# Tuning a nanobody against 6-carboxy-5,6,7,8-tetrahydropterin synthase

The target was the bacterial enzyme 6-carboxy-5,6,7,8-tetrahydropterin synthase. The site combined a hydrophobic helix face with a neighbouring strand and loops.

Target sequence: MTTTIAKDFRWEMGHRLPFHNGLCKNIHGHSYKLRVELEGELDNNGMVIDFYDISTIVQPIIDKLDHAFICDEQDSVMIEFFLTNPMKTEVVPFVTTAENICNWLLEQIKEQLLQNPRIHRIAVRLHETEHSYAERSVVIK

Starting nanobody (VHH): QVQLVESGGGLVQAGGSLRLSCAASGSLEEFEVVGWYRQAPGKQRELVAAILGGDFIIYADSVKGRFTLSRDNAKNTVYLQMNSLKPEDTAVYYCNVLSDKSYWGQGTQVTVSS

Co-folded model of the target and the binder:
């Protein structure tokens, strides 16, 4: 018998899409929302995992991103800017679309949960706005 | 206030290797940019390598493939492994950490003889 639990996380983050032929090529930010869903078997206390343990895994990742600029490593303009004008930055090896950020967050959360034999599925949903999101899931076992 | 203590410099033959270390008196995770600069006699100080944005590393073109920057956050230490050294690498090497303020070590001399 499996049960799904979920927890939401929120933060402010800036980015830009340099290839974009519209307004997203400019520096801008979103109030991001991440929903983390875990599906698994109950333990002897009737829990899939403690909600506090979800926070312990996810909050450090969010703390690195909160009020930061997420920067594609190939965005040389912004890389050079931050080298001499230090601000909170997370440099990543991908174009910072909602889809790629969502996939990246899933992989980091998955890494922390691979050793839990009761977790069967992880799903994440990342909103850039109230009305638009990217979602990704993975079956572990 | 952060203190930076550099070590590992010295005299080495061309083709040789040195490893520079920079120990910080506080947490390296507090800084947005951590790395190494160098200054040869009569020249301007130039970037050698830096870590920014988490674990992203940038190298000067002149050292790519020969130098490796790394850090150990548990020891608050940043390292520069210098291989295949050339006489052109002769300089004073400075550890640098940067946030709202910039902190520099005293420098360590690297001399590469032909």

All structures and outcomes here were computed, with no assay behind them. Numbering is sequential along each chain and follows no antibody scheme.

In the starting model, the binder's CDR2 placed Leu52 against target Phe82 and Phe56 against target Glu73, Ile79 and Val91, while binder Gly53 shared a backbone hydrogen bond with Val91. In CDR1, Glu32 lay against target Pro86 and Met87, and Val33 against target Leu83. Leu98 in CDR3 also met Pro86. Every swap below was in the binder.

## Trial 1: Gly53 to Trp, Ile58 to Met

Once Gly53 to Trp and Ile58 to Met were introduced in CDR2, the predicted interaction weakened sharply. Gly53 had bonded to the backbone of target Val91, and Ile58 had grazed target Ile79 and Leu83. The variant could not be placed reliably. An indole may not fit where two backbones approach so closely, though Met58 could share the blame. The starting design was kept.

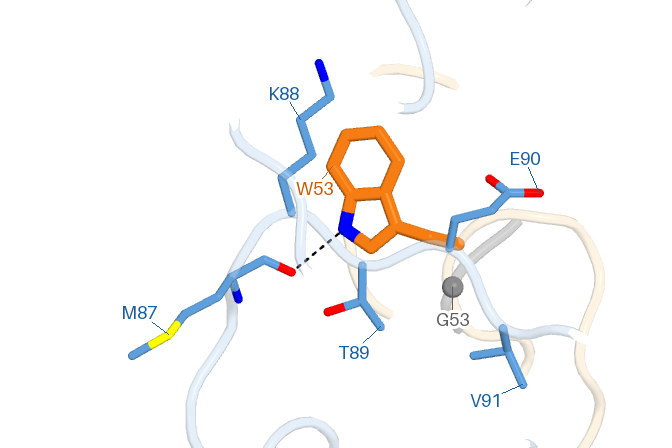
Gly53 to Trp, with the old residue gray, the new one orange and target Met87 through Val91 blue. Throughout, dashed lines are the polar contacts of just the one model drawn; the text goes by what most predictions agree on, which may be fewer bonds.

## Trial 2: Ala50 to Glu, Phe56 to Leu

Ala50 to Glu and Phe56 to Leu, both in CDR2, left the binder with a far looser predicted hold and were dropped. No dependable binding mode emerged. Glu50 may have brought an unpaired charge near target Leu83, which alanine had only brushed, while leucine offered less surface than the ring that had covered target Glu73, Ile79 and Val91.

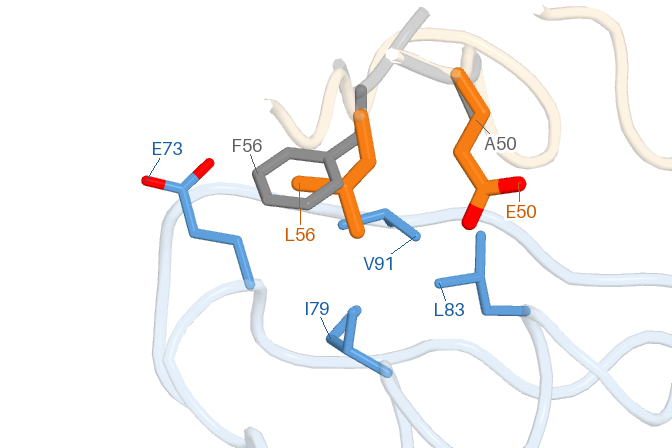
Phe56 to Leu and Ala50 to Glu, laid onto the earlier pose, with target Glu73, Ile79, Leu83 and Val91.

## Trial 3: Gly54 to Arg, Phe56 to His

Swapped into CDR2, Gly54 to Arg and Phe56 to His severely impaired modelled binding, so neither was kept. Gly54 had skimmed target Thr89 and Glu90. An arginine there might in principle pair with the glutamate, but the model settled on no arrangement. Histidine, smaller and more polar than phenylalanine, plausibly suited target Ile79 and Val91 poorly.

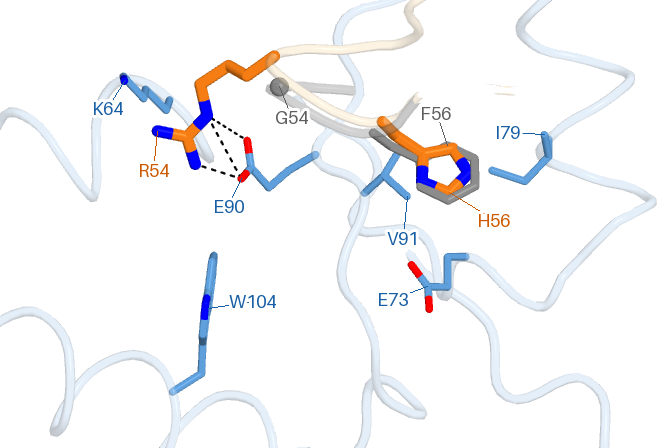
Phe56 to His and Gly54 to Arg near target Lys64, Glu73, Ile79, Glu90 and Val91.

## Trial 4: Gly53 to His, Phe56 to Tyr

With Gly53 to His and Phe56 to Tyr made in CDR2, binding was expected to be much poorer. The placement was too uncertain to read contacts from. Histidine may have crowded the target strand at Val91, or tyrosine's hydroxyl may have been unwelcome near target Ile79. The starting design remained the best design so far.

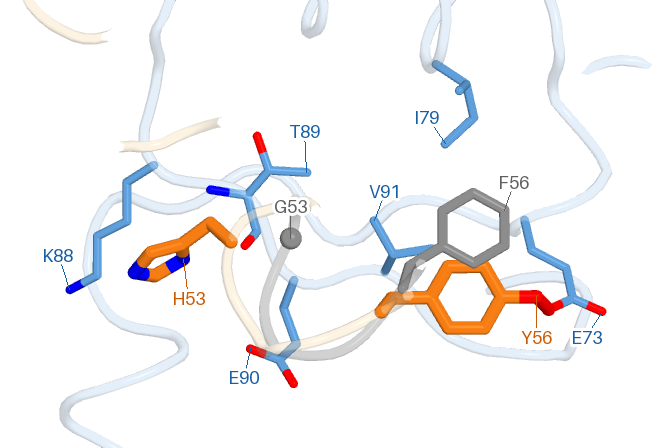
Phe56 to Tyr and Gly53 to His with target Glu73, Ile79 and Lys88 through Val91.

## Trial 5: Gly54 to Thr, Ile58 to Val

Once Gly54 to Thr and Ile58 to Val entered CDR2, the computed interaction strengthened. Where glycine had hardly reached the target, Thr54 hydrogen-bonded to target Glu90, a natural pairing of hydroxyl and carboxylate. Val58 settled against target Leu83, and binder Leu52 gained contact with target Ile79 and Val91.

The backbone bond between binder Gly53 and target Val91 was lost, apparently a price worth paying. Neither swap was tested alone, and both were carried forward.

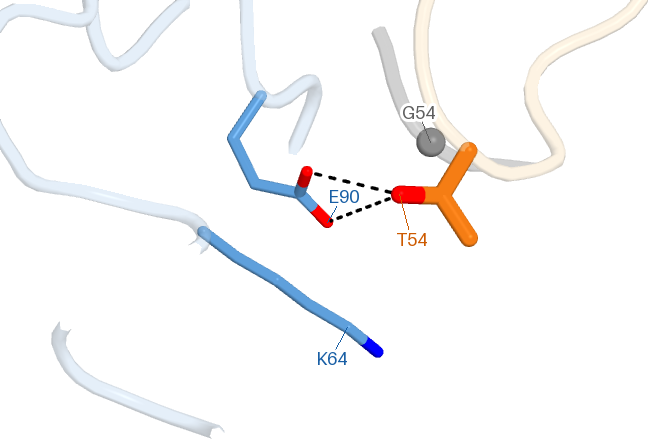
Gly54 to Thr beside target Lys64 and Glu90.

## Trial 6: Val58 to Ile, Leu98 to Phe

Val58 to Ile in CDR2 and Leu98 to Phe in CDR3 were predicted to leave the binder holding about as tightly. Ile58 still rested on target Leu83. Leu98 had by now been touching target Thr84 and Pro86, whereas Phe98 kept only Pro86, which binder Val33 also reached. The extra hydrophobic bulk seemed to buy nothing and was not adopted.

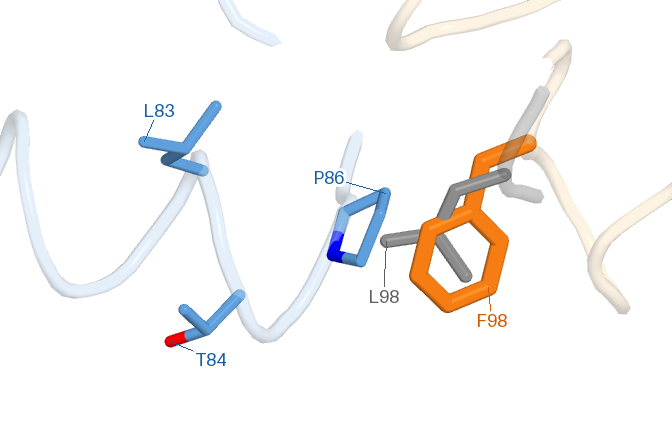
Leu98 to Phe with target Leu83, Thr84 and Pro86.

## Trial 7: Ser99 to Gly, Ser102 to Glu

Swapped into the best design so far, Ser99 to Gly and Ser102 to Glu boosted predicted binding, and both were kept. The contacts did not explain this: CDR3 position 99 only grazed target Pro86 before and after, and position 102 had no lasting partner. A change in loop shape or overall charge was possible, but that is conjecture.

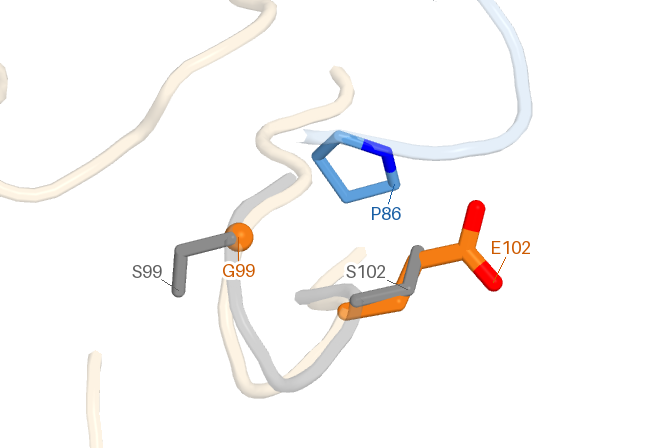
Ser99 to Gly and Ser102 to Glu with target Pro86.

## Trial 8: Leu98 to Met, Gly99 to Asn

With Leu98 to Met and Gly99 to Asn made in CDR3, binding was expected to be comparable. Met98 held target Pro86 but gave up Thr84, and Asn99 stayed as marginal as glycine. Binder Glu32 picked up target Lys88, and binder Val33 picked up Pro86. These shifts may have cancelled out, and the swaps were left behind.

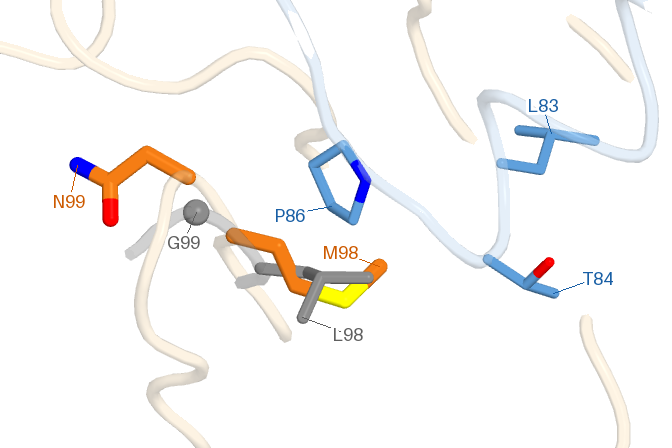
Leu98 to Met and Gly99 to Asn near target Leu83, Thr84 and Pro86.

## Trial 9: Glu32 to Asp, Leu98 to Ala

Once Glu32 to Asp in CDR1 and Leu98 to Ala in CDR3 were introduced, the modelled interaction grew stronger. Asp32 kept the negative charge and the contacts with target Pro86 and Met87. Ala98 kept Pro86 while losing target Thr84, and binder Val33 moved from target Leu83 to Pro86.

Shorter side chains may have let the binder close more snugly around the proline, although the credit could not be divided. This became the best design so far.

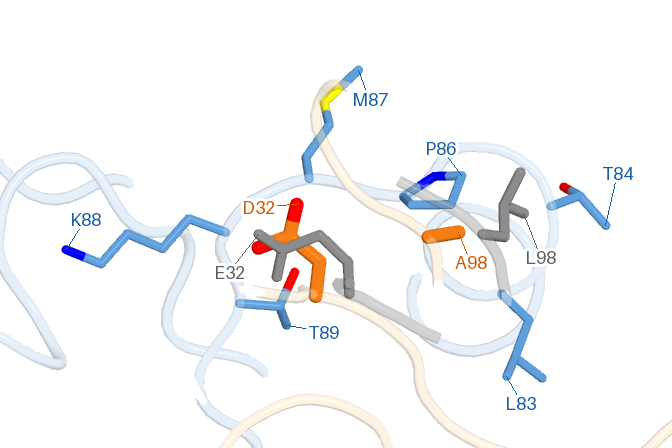
Glu32 to Asp and Leu98 to Ala with target Leu83, Thr84 and Pro86 through Thr89.

## Trial 10: Asp32 to Thr, Leu52 to Phe

Asp32 to Thr in CDR1 and Leu52 to Phe in CDR2 left the binder far less tightly bound in the prediction, and were discarded. Thr32 lost target Pro86 and merely skimmed Met87, Lys88 and Thr89. Phe52 kept target Phe82 and Val91 but traded Ile79 for Leu83. Either the loosened grip on the loop or a rigid ring disturbing the helix contacts could have been responsible.

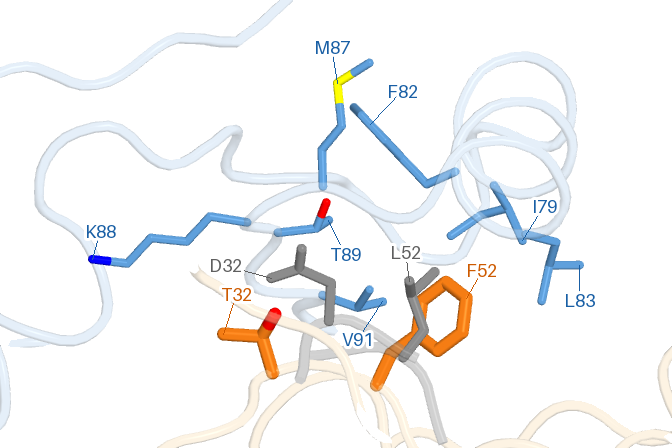
Leu52 to Phe and Asp32 to Thr with target Ile79, Phe82, Leu83, Met87 through Thr89, and Val91.

## Trial 11: Asp55 to Ser, Ala98 to Gly

Swapped into the best design so far, Asp55 to Ser and Ala98 to Gly did not appreciably alter computed binding. CDR2 position 55 had no consistent target partner in either form. In CDR3, removing alanine's methyl left only a faint touch on target Pro86, perhaps offset by binder Val33 regaining target Leu83. Asp55 and Ala98 stayed.

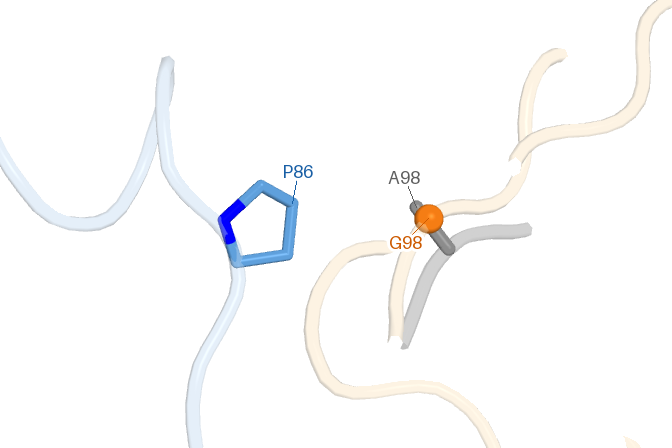
Ala98 to Gly beside target Pro86.

## Trial 12: Leu52 to Phe, Phe56 to Asn

With Leu52 to Phe and Phe56 to Asn made in CDR2, binding was expected to be far poorer, and the pair was set aside. Both original residues had covered target Ile79 and Val91, and the variant found no convincing position. A small polar amide was probably a poor match for that greasy surface, and a ring at 52 did not rescue it.

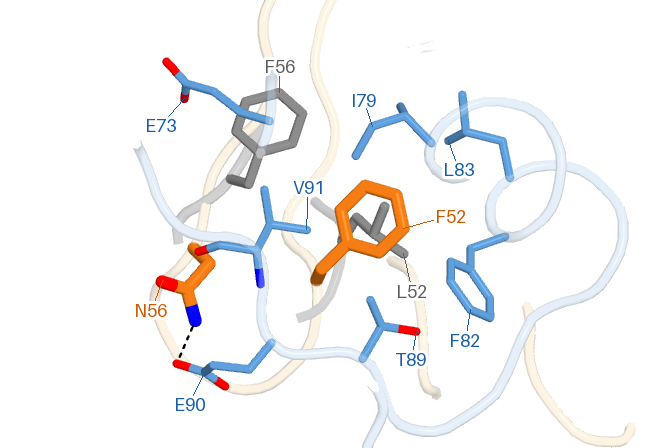
Leu52 to Phe and Phe56 to Asn with target Glu73, Ile79, Phe82, Leu83 and Thr89 through Val91.

## Trial 13: Ala50 to Val, Phe56 to Met

Once Ala50 to Val and Phe56 to Met were introduced in CDR2, the predicted interaction weakened greatly. Val50, like alanine, only brushed target Leu83. Met56 kept target Ile79 and Val91 but lost Glu73. Binder Asp32 gained a hydrogen bond to the backbone of target Lys88, and binder Leu52 reached Leu83, without making up the loss.

This suggested that position 56 needed the ring's broad shape as well as hydrophobicity, though Val50 could not be cleared. Neither swap was kept.

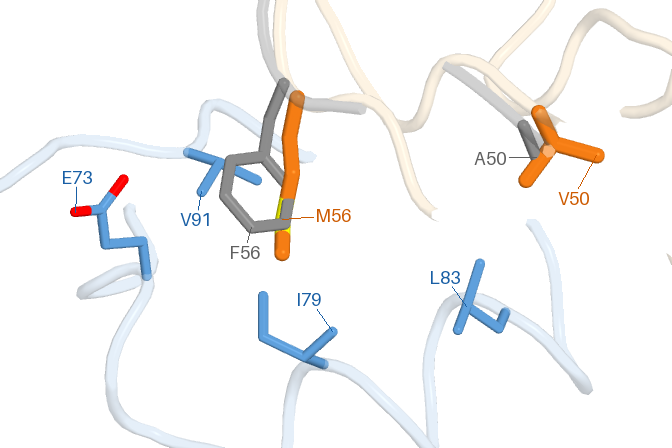
Phe56 to Met and Ala50 to Val near target Glu73, Ile79, Leu83 and Val91.

## Trial 14: Asp32 to Asn, Phe56 to Leu

Asp32 to Asn in CDR1 and Phe56 to Leu in CDR2 were predicted to leave the binder holding much less tightly, and were dropped. No trustworthy complex was available to inspect. Asparagine removed a charge beside target Pro86 and Met87 with little change in size. Given the earlier losses, removing the ring from target Ile79 and Val91 seemed the likelier cause.

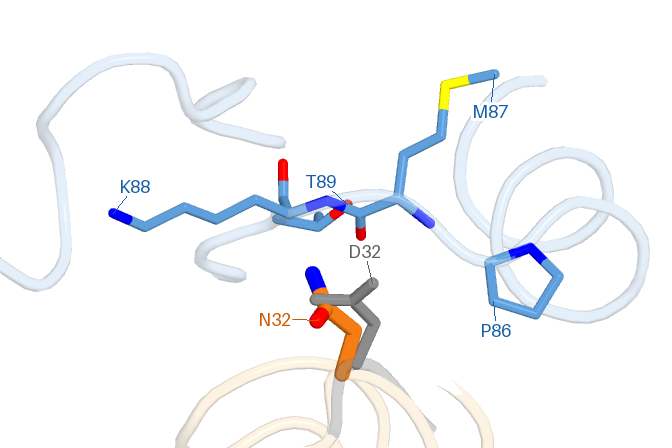
Asp32 to Asn, laid onto the earlier pose, with target Pro86 through Thr89.

## Trial 15: Val58 to Ile, Gly99 to Val

Swapped into the best design so far, Val58 to Ile in CDR2 and Gly99 to Val in CDR3 impaired modelled binding and were not retained. Position 58 shifted from target Leu83 to Ile79, and position 99 lost its light touch on target Pro86. Ile58 and Asn99 had each been tolerated in other pairings, so valine's branched side chain may have constrained CDR3, but the shift at 58 could also have mattered.

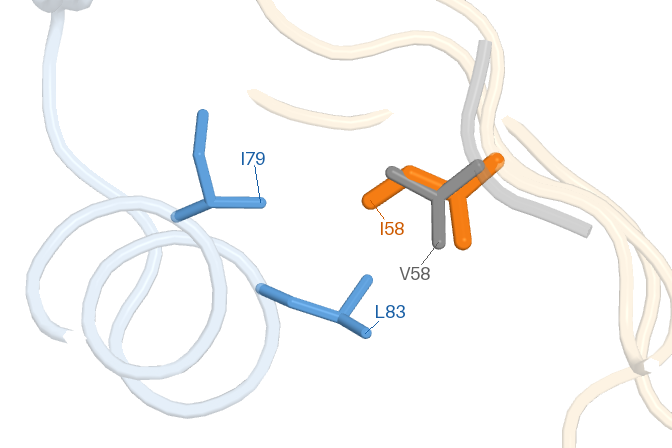
Val58 to Ile with target Ile79 and Leu83.

## Trial 16: Gly53 to Arg, Phe56 to Ile

With Gly53 to Arg and Phe56 to Ile made in CDR2, binding was expected to be much poorer, and neither was adopted. Gly53 had been grazing target Thr89 and Glu90, and the variant's position was unresolved. Arginine may have lacked room beside that strand, while isoleucine probably could not span target Glu73, Ile79 and Val91 as the ring had.

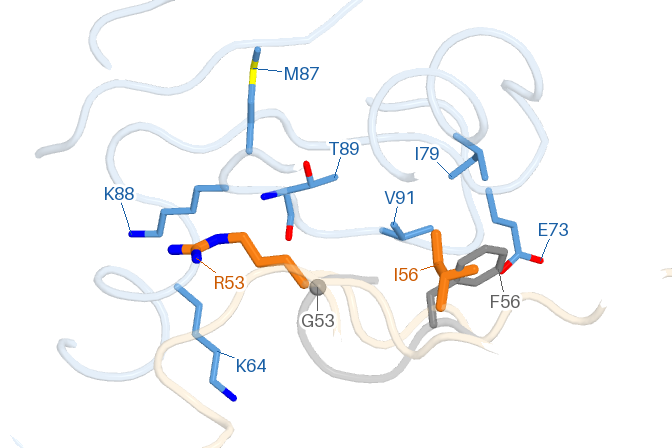
Phe56 to Ile and Gly53 to Arg, laid onto the earlier pose, with target Lys64, Glu73, Ile79, Met87 through Thr89, and Val91.

## The final design and what this target wants

The best design overall came from trial 9. It carried Glu32 to Asp, Gly54 to Thr, Ile58 to Val, Leu98 to Ala, Ser99 to Gly and Ser102 to Glu. Its interface was confidently modelled, and its predicted binding was far better than the starting design's.

Final sequence: QVQLVESGGGLVQAGGSLRLSCAASGSLEEFDVVGWYRQAPGKQRELVAAILGTDFIVYADSVKGRFTLSRDNAKNTVYLQMNSLKPEDTAVYYCNVAGDKEYWGQGTQVTVSS

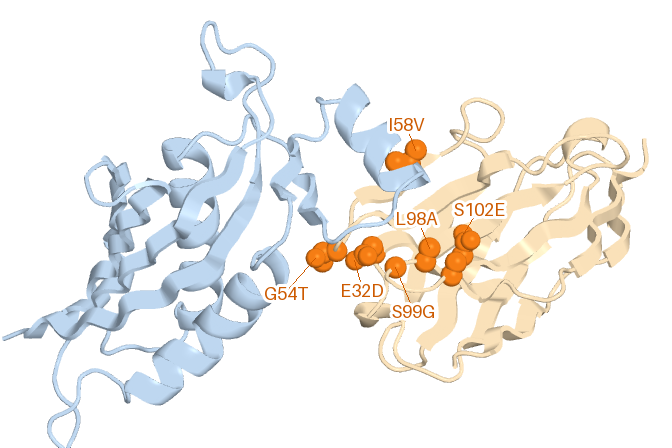
The final complex, with the target pale blue, the binder pale orange and side chains that differ from the start as orange spheres.

The predictions favored a hydrophobic CDR2 core, with Phe56 across target Glu73, Ile79 and Val91, Leu52 on target Ile79, Phe82 and Val91, and Val58 on target Leu83. Beside it, binder Thr54 supplied a small hydrogen-bonding partner for target Glu90. Compact binder residues, Asp32, Val33 and Ala98, gathered around target Pro86, with Asp32 also meeting Met87. Binder position 98 tolerated a range of sizes, and Gly99 and Glu102 helped as a pair for no visible reason.

Because swaps always came in pairs, the warnings are inferences. The predictions argued most consistently against replacing binder Phe56, even with another aromatic. They also disfavored bulky residues in place of Gly53, a ring at 52 and, more tentatively, valine at 99.